Target, a chorismate mutase from Methanomicrobia: MDLSAVREEIRKIDLKIAELIKARTDLAIHVYKAKKEQNFAIVDNKQVEDVLRRAEEFAIANGLNSDAMKRIFEILIEMNTDEQERFLREGIE

Starting nanobody, with residues numbered sequentially along the chain: QVQLQESGGGLVQAGGSLRLSCAVSGIDFSKSSFYWYRQAPGKQRELVAIINKYGAIYYADSAKGRFTISRDNTKNTVYLQMDNLKPEDTAVYYCNANRLGRGYWGQGTQVTVSS

Predicted starting complex, target first:
């Protein structure tokens, strides 16, 4: 397998990752509305720990670096929280 | 170990002012977002104000025009200036921080506004 072919496959995977990150972040509006209705704090430690635990378990089960996987999901959670705060500032119902 | 220490609460007459402080240690202050919440006896906790890691600010309707949130990155401290206080502002005020999705809470400071 030549390097050019491998790089093309990586580019295809990168696009899928980006699309999934977008899809995940787009759910922030639904999280925001649900939390607003229930008067929850913006930061939900129980949910965050559940997300990070599942990411770590997946990494361990599949021979991936679990610390790296956890860091990736921390960033994804941060992106989601940033959107929820933006919705608050903009007065989104 | 992350610590948030609120101070500046107390008893004040209606129309008065108080400045709350939240001293923060054990996390990267400049990359953290900060919140003030309050909880009156028998009521649910409610968000009062946000100052995020980018400096963007939000106020709840009950706080707009009367309260000012700020942060001082050199002192690792968050402030809530509360002016024109009303008896309905009586509550325990909590500082809350968010770093990488994890939340940290202070122990709270009591604010009592007499009529």
């Amino acid at each position: 397998m030549d390097l050019s072919a491998v790089r093309e496959e990586i580019r295809k995977i990168d696009l899928k990752i980006a699309e999934l990150i977008k899809a995940r972040t787009d759910l922030a509006i639904h999280v925001y509305k649900a939390k607003k209705e229930q008067n929850f704090a913006i930061v939900d430690n129980k949910q965050v720990e559940d997300v990070l635990r599942r990411a770590e378990e997946f990494a361990i089960a599949n021979g991936l670096n679990s610390d790296a996987m956890k860091r990736i999901f921390e960033i994804l959670i941060e992106m989601n929280t940033d959107e929820q705060e933006r919705f608050l500032r903009e007065g989104i119902e | 170990q992350v610590q948030l220490q609120e101070s500046g609460g107390g008893l004040v007459q209606a129309g008065g002012s108080l400045r709350l402080s939240c001293a923060v240690s054990g996390i990267d202050f400049s990359k953290s977002s900060f919140y003030w919440y309050r909880q009156a006896p028998g009521k649910q906790r409610e968000l009062v104000a946000i100052i995020n890691k980018y400096g963007a600010i939000y106020y709840a309707d009950s706080a707009k025009g009367r309260f000012t949130i700020s942060r001082d990155n050199t002192k690792n401290t968050v402030y809530l200036q509360m002016d024109n206080l009303k008896p309905e502002d009586t509550a325990v005020y909590y500082c809350n921080a968010n770093r990488l999705g994890r939340g940290y809470w202070g122990q709270g400071t009591q604010v009592t506004v007499s009529s």

All structures and binding outcomes here were predicted by computation, and none has been measured.

The first mutant changed the binder's Arg102 to Leu in CDR3. The arginine had formed salt bridges with target Glu49 and Glu74, while lying near the like-charged target Lys70. Grafting this replacement onto the starting design, the initial baseline, loosened its predicted grip. No reliable pose emerged, perhaps because this version of the interface depended on those charge pairs.

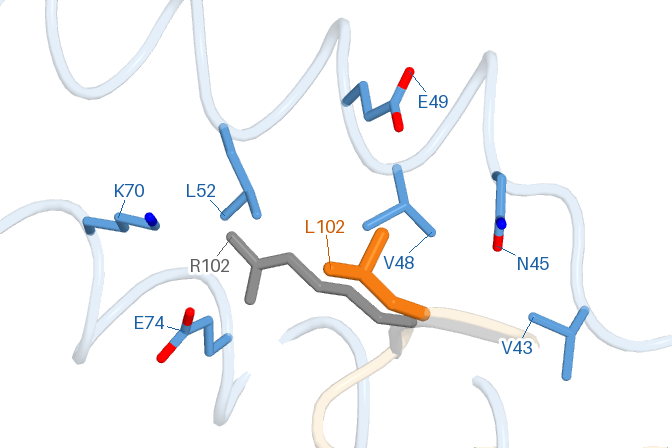
Binder Arg102 to Leu is shown with the old side chain in gray, the new one in orange, and target residues, including Glu49, Lys70 and Glu74, in blue. In every panel, a dashed line is a polar contact in that particular model; only those that persist from model to model count as bonds in the text.

The next mutant combined Tyr58 to Trp in CDR2 with Gly101 to Tyr in CDR3. Tyr58 had rested against target Leu88 and Arg89, and Gly101 had grazed target Val43, Asn45, Val48 and Ile77. For the binder in complex with the target, the pair was predicted to reduce affinity sharply. The complex could not be modelled with confidence. Either larger side chain may have crowded the interface.

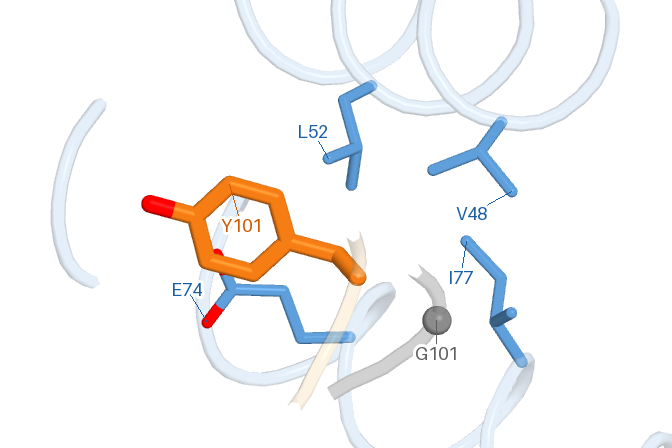
Binder Gly101 to Tyr is shown with target Val48, Leu52, Glu74 and Ile77.

Tyr35 to Ile in CDR1 was paired with Tyr58 to His. Tyr35 had packed against target Ile42, Val43 and Glu85 and hydrogen-bonded to that glutamate, while Tyr58 had met target Leu88 and Arg89. In the prediction, this mutant engaged the target far less strongly than the baseline did. Its placement was uncertain. Isoleucine cannot supply the hydroxyl's hydrogen bond, a plausible cost, though the histidine may also have contributed.

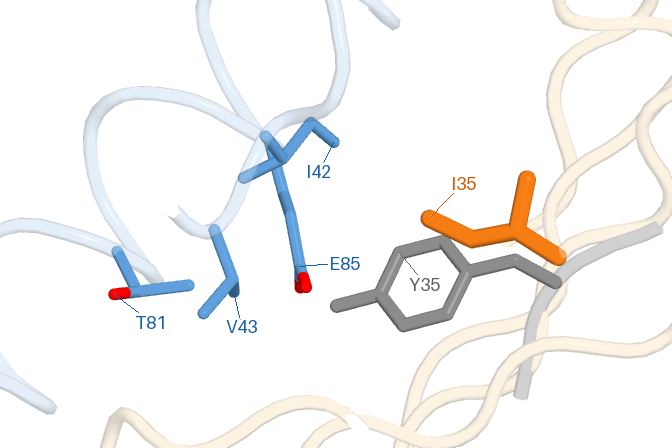
Binder Tyr35 to Ile is shown with target Ile42, Val43, Thr81 and Glu85.

Gly103 to Asn altered a CDR3 residue whose backbone had hydrogen-bonded to target Asn45. Grafting it onto the baseline improved the predicted grip, and the mutant became the new baseline. Asn103 kept that bond and packed against target Val43. The binder's Trp105 also reached Val43, its Gln44 met target Ala41 and its Leu100 met target Glu78, although its Tyr35 lost its packing. A small side chain here probably helped seat the binder against the target loop.

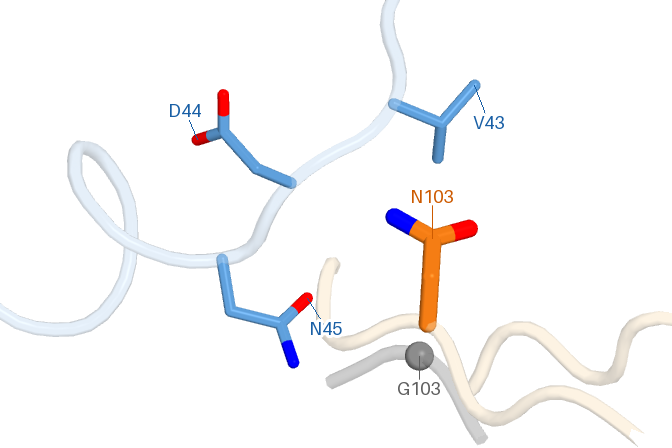
Binder Gly103 to Asn is shown with target Val43, Asp44 and Asn45.

Lys53 to Arg and Tyr58 to Pro came together in CDR2. The lysine had formed salt bridges with target Glu78 and Asp82, and the tyrosine had lain on target Leu88 and Arg89. The combination was computed to enhance affinity and was carried forward. Arg53 kept both bridges, while Pro58 made no lasting contact. Binder Ser33 gained a hydrogen bond to target Glu85, and binder Leu47 and Ile50 met target Phe40 and Leu88, respectively, while binder Tyr54 and Ala56 lost contacts. This suggested that CDR2 had resettled, though neither replacement could be credited alone.

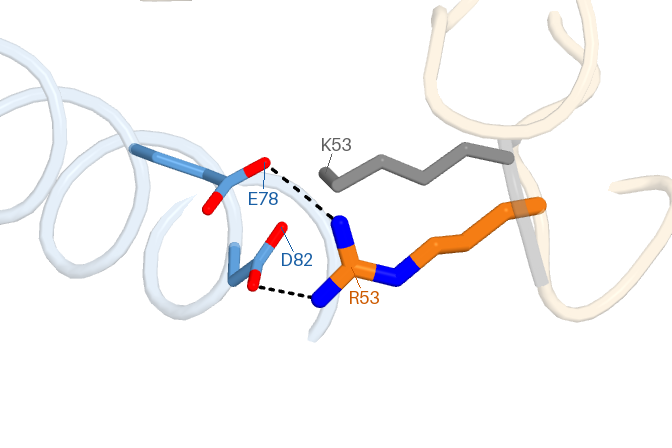
Binder Lys53 to Arg is shown with target Glu78 and Asp82.

Ile57 to Lys replaced a CDR2 side chain that now packed against target Glu85, Leu88 and Arg89. The mutant was predicted to engage the target far less strongly than the baseline did. Lys57 found no stable partner, and binder Ser33, Asn52 and Gly55 lost hydrogen bonds to target Glu85 or Arg89. Despite some new packing nearby, a flexible, charged residue was apparently a poor substitute for this nonpolar anchor.

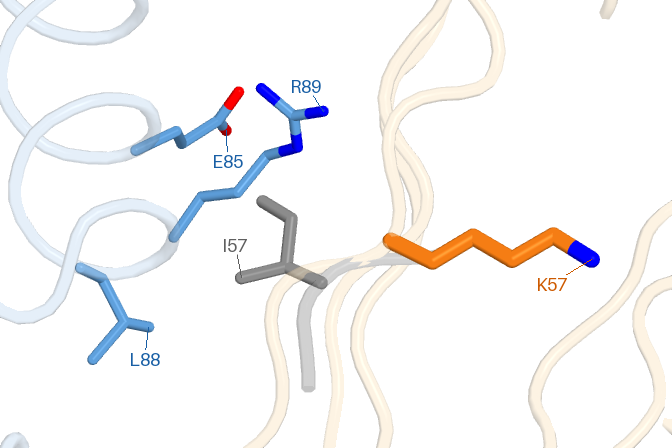
Binder Ile57 to Lys is shown with target Glu85, Leu88 and Arg89.

Tyr54 to Asp in CDR2 accompanied the reversion Asn103 to Gly. Tyr54 had only brushed target Asp82 and Arg89, whereas Asn103 had packed on target Val43 and bonded to target Asn45 through both backbone and side chain. Grafting the pair onto the baseline greatly loosened its modelled grip. Gly103 kept only the backbone bond, and binder Tyr37, Gln44 and Trp105 lost packing on the target loop. Undoing the earlier gain probably mattered, and Asp54 may also have been unwelcome near target Asp82.

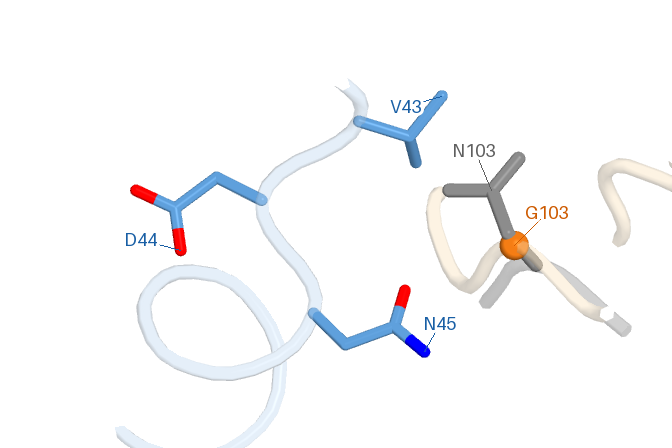
Binder Asn103 to Gly is shown with target Val43, Asp44 and Asn45.

Another mutant carried Ser33 to Arg in CDR1 and Gly101 to Gln. The serine had hydrogen-bonded to target Glu85, and the glycine had lightly touched target Asn45, Val48, Ile77 and Thr81. These changes were predicted to be strongly affinity-reducing. Arg33 bridged to target Glu78, Asp82 and Glu85, and Gln101 packed on target Val48, Glu74 and Ile77. However, the pose shifted, and framework residues Tyr37, Gln44 and Leu47 lost their packing. The added bulk seemed to win local contacts at the expense of the overall fit.

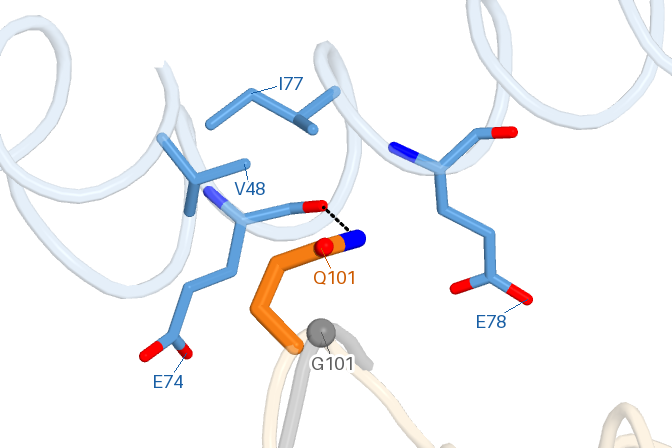
Binder Gly101 to Gln is shown with target Val48, Glu74, Ile77 and Glu78, with the old binder laid onto the new pose.

Tyr59 to Trp in CDR2 joined Leu100 to Arg and Gly101 to Ala in CDR3. Tyr59 had packed on target Phe40 and Leu88, Leu100 had lain along target Glu74 and Glu78, and Gly101 had made only glancing contacts. The mutant engaged the target less strongly than the baseline in the prediction. Ala101 reached target Ile77, but Trp59 lost target Phe40, and Arg100 sat beside target Arg71. Charge repulsion and lost packing were both plausible causes.

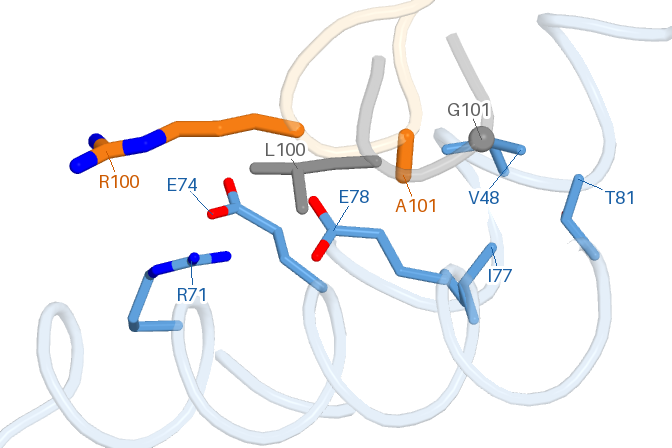
Binder Leu100 to Arg and Gly101 to Ala are shown with target residues including Arg71, Glu74, Ile77 and Glu78.

Ser33 to Ala, Tyr54 to His and Asn103 to Gln were tried together. Ser33 had bonded to target Glu85, Tyr54 had skimmed target Asp82 and Arg89, and Asn103 had held target Val43 and Asn45. Adding all three to the baseline loosened its predicted grip considerably. Ala33 could not bond to Glu85, and Gln103 lost the side-chain bond to Asn45. Those losses may have outweighed a new backbone bond from His54 to target Arg89 and a salt bridge from binder Arg102 to target Glu49.

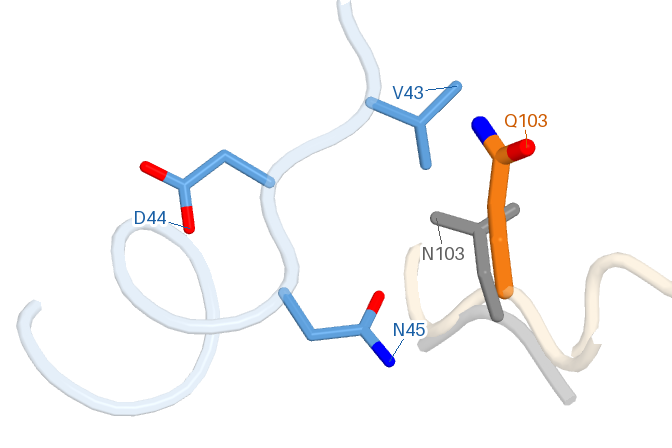
Binder Asn103 to Gln is shown with target Val43, Asp44 and Asn45.

Ile57 to Leu was combined with Asn98 to Arg in CDR3. The isoleucine had sat against target Glu85, Leu88 and Arg89, while the asparagine had scarcely reached target Thr81. The pair was computed to lower affinity substantially. Leu57 kept all three partners, although binder Ala56 lost a backbone bond to Arg89. Arg98 came close to target Lys35, making repulsion a likely contributor, but the leucine's different shape could not be ruled out.

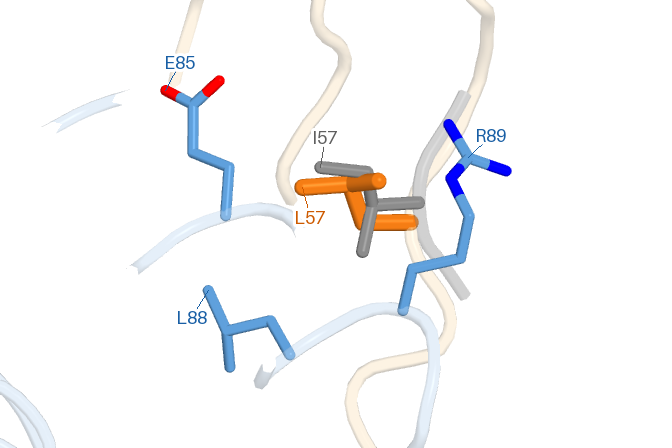
Binder Ile57 to Leu is shown with target Glu85, Leu88 and Arg89.

A further mutant made the replacements Ile50 to Val in CDR2, Asn98 to Ser and Leu100 to Ile. The original residues had, respectively, packed on target Leu88, grazed target Thr81 and packed on target Glu74 and Glu78. It was predicted to engage the target much less strongly than the baseline did. No dependable pose was obtained, so contacts could not explain why such conservative changes cost so much.

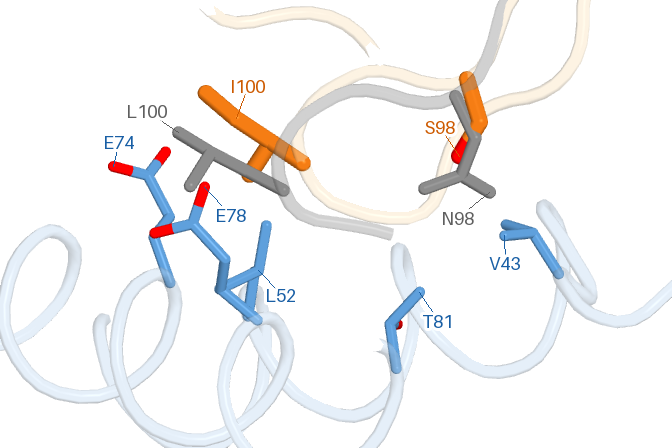
Binder Leu100 to Ile and Asn98 to Ser are shown with target residues including Glu74, Glu78 and Thr81.

Arg99 to Gln and Gly101 to Leu both fell in CDR3. Arg99 had formed a salt bridge with target Glu78, and Gly101 had sat lightly against target Asn45, Val48, Ile77 and Thr81. Grafting them onto the baseline severely weakened its computed grip. The binder had no well-defined placement. Neutral glutamine cannot form the salt bridge, and leucine may have been too bulky for the glycine's site.

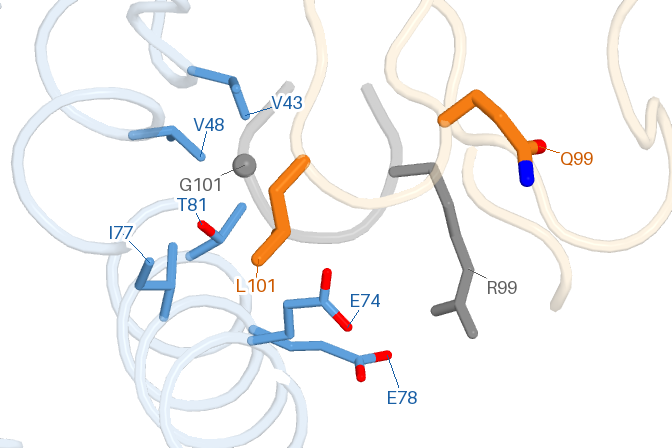
Binder Gly101 to Leu and Arg99 to Gln are shown with target residues including Val48, Ile77, Glu78 and Thr81.

Lys31 to Arg in CDR1 was paired with Tyr54 to Phe. Both original residues had been peripheral, the lysine just reaching target Glu78 and the tyrosine target Asp82 and Arg89. The mutant was predicted to be affinity-enhancing and became the baseline. Arg31 formed a salt bridge with Glu78, while Phe54 remained at the margin. Binder Arg45 gained a hydrogen bond to the backbone of target Ala41, and binder Ala56 lost its bond to Arg89. The new charge pair was a plausible reason for the gain, though it was not isolated.

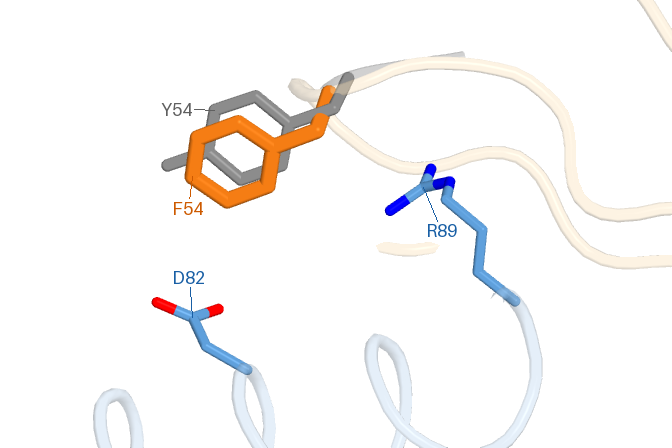
Binder Tyr54 to Phe is shown with target Asp82 and Arg89.

Ile50 to Leu and Asn98 to Met replaced one residue packed on target Leu88 and another that hardly met target Thr81. In the prediction, this mutant engaged the target about as strongly as the baseline did, and it was not kept. Leu50 added packing on target Glu85, and Met98 settled against Thr81, but binder Asn103 lost a hydrogen bond to target Asn45. The gains and the loss may have cancelled.

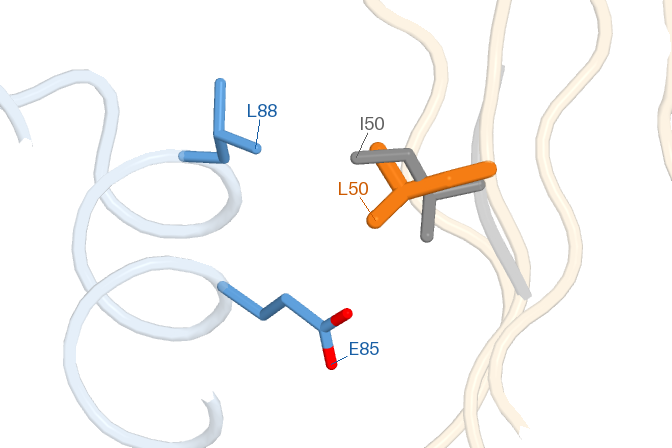
Binder Ile50 to Leu is shown with target Glu85 and Leu88.

Ala56 to Leu in CDR2 came with Asn98 to Met and Arg102 to Leu. Ala56 and Asn98 had brushed target Arg89 and Thr81, respectively, and Arg102 had bridged to target Glu49. Grafting the three onto the baseline improved its predicted grip, and all were carried forward. Leu56 stayed peripheral, Met98 packed on Thr81, and Leu102 packed on target Asn45 and Val48. Binder Tyr37 gained a bond to the backbone of target Phe40. Leu102 had weakened predicted binding in the starting design, so its value apparently depended on its companions or on the remodelled interface.

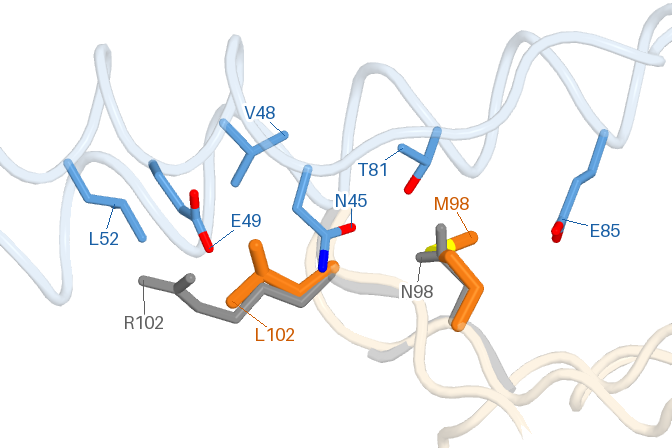
Binder Arg102 to Leu and Asn98 to Met are shown with target residues including Asn45, Val48, Glu49 and Thr81.

Ile57 to Ser and Tyr59 to Leu changed two neighboring contacts. Ile57 had packed on target Glu85, Leu88 and Arg89, and Tyr59 on target Phe40 and Leu88. Together they were predicted to reduce affinity greatly. Ser57 held no persistent contact, Leu59 only grazed Leu88, and binder Tyr37, Ile50 and Asn52 lost interactions. Binder Pro58 now met Leu88 and Arg89, but the smaller side chains probably left this patch poorly covered.

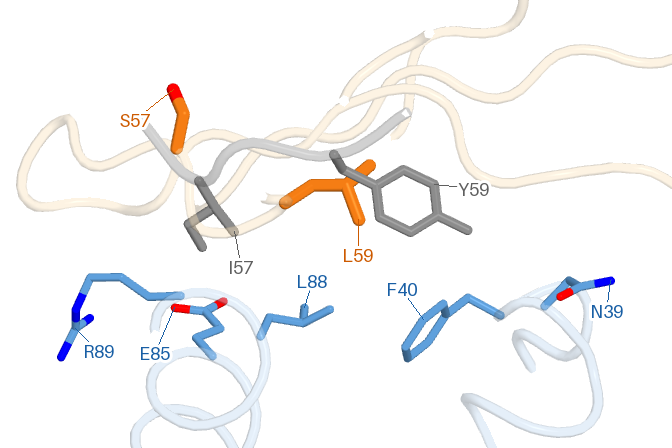
Binder Tyr59 to Leu and Ile57 to Ser are shown with target residues including Phe40, Glu85, Leu88 and Arg89.

The best design overall carried Arg31, Arg53, Phe54, Leu56, Pro58, Met98, Leu102 and Asn103. It was predicted to bind far better than the starting nanobody, with a confidently modelled interface.

Its sequence was: QVQLQESGGGLVQAGGSLRLSCAVSGIDFSRSSFYWYRQAPGKQRELVAIINRFGLIPYADSAKGRFTISRDNTKNTVYLQMDNLKPEDTAVYYCNAMRLGLNYWGQGTQVTVSS

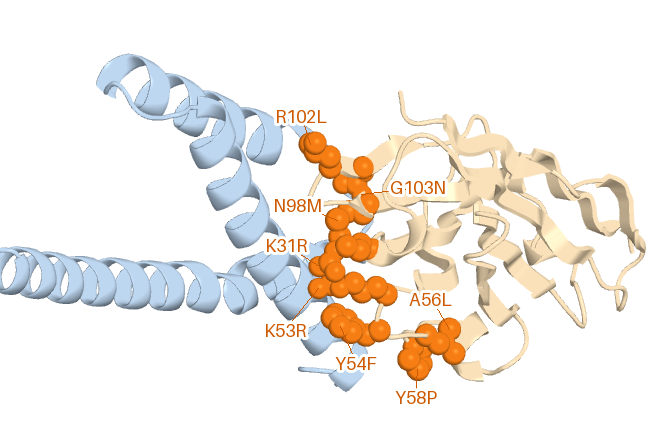
The whole final complex is shown with the target in pale blue, the binder in pale orange, and side chains that differ from the start as orange spheres.

The predictions favored a binder that met the target's acidic helix face with arginines at positions 31 and 99 for target Glu78 and at 53 for target Asp82. They also favored hydrogen-bonding side chains, Ser33, Tyr35 and Asn52, around target Glu85. The target's Phe40 and Leu88 called for nonpolar or aromatic cover from binder Leu47, Ile50, Ile57 and Tyr59. Along the target stretch from Ala41 to Asn45, binder Asn103 was the one gain traced to a single replacement, supported by framework Tyr37, Gln44 and Trp105. In CDR3, the favored combination placed nonpolar Met98, Leu100 and Leu102 against target Thr81, Glu74 and Glu78, and Val48, respectively.

The predictions argued against charged or small polar residues at binder position 57, and against positive charge at 98 or 100, near target Lys35 and Arg71. Every mutant that enlarged binder Gly101 also fared worse, although each carried other replacements, so glycine remained the safer choice. Extra contacts were not favored when they came at the cost of the framework's hold on the target loop.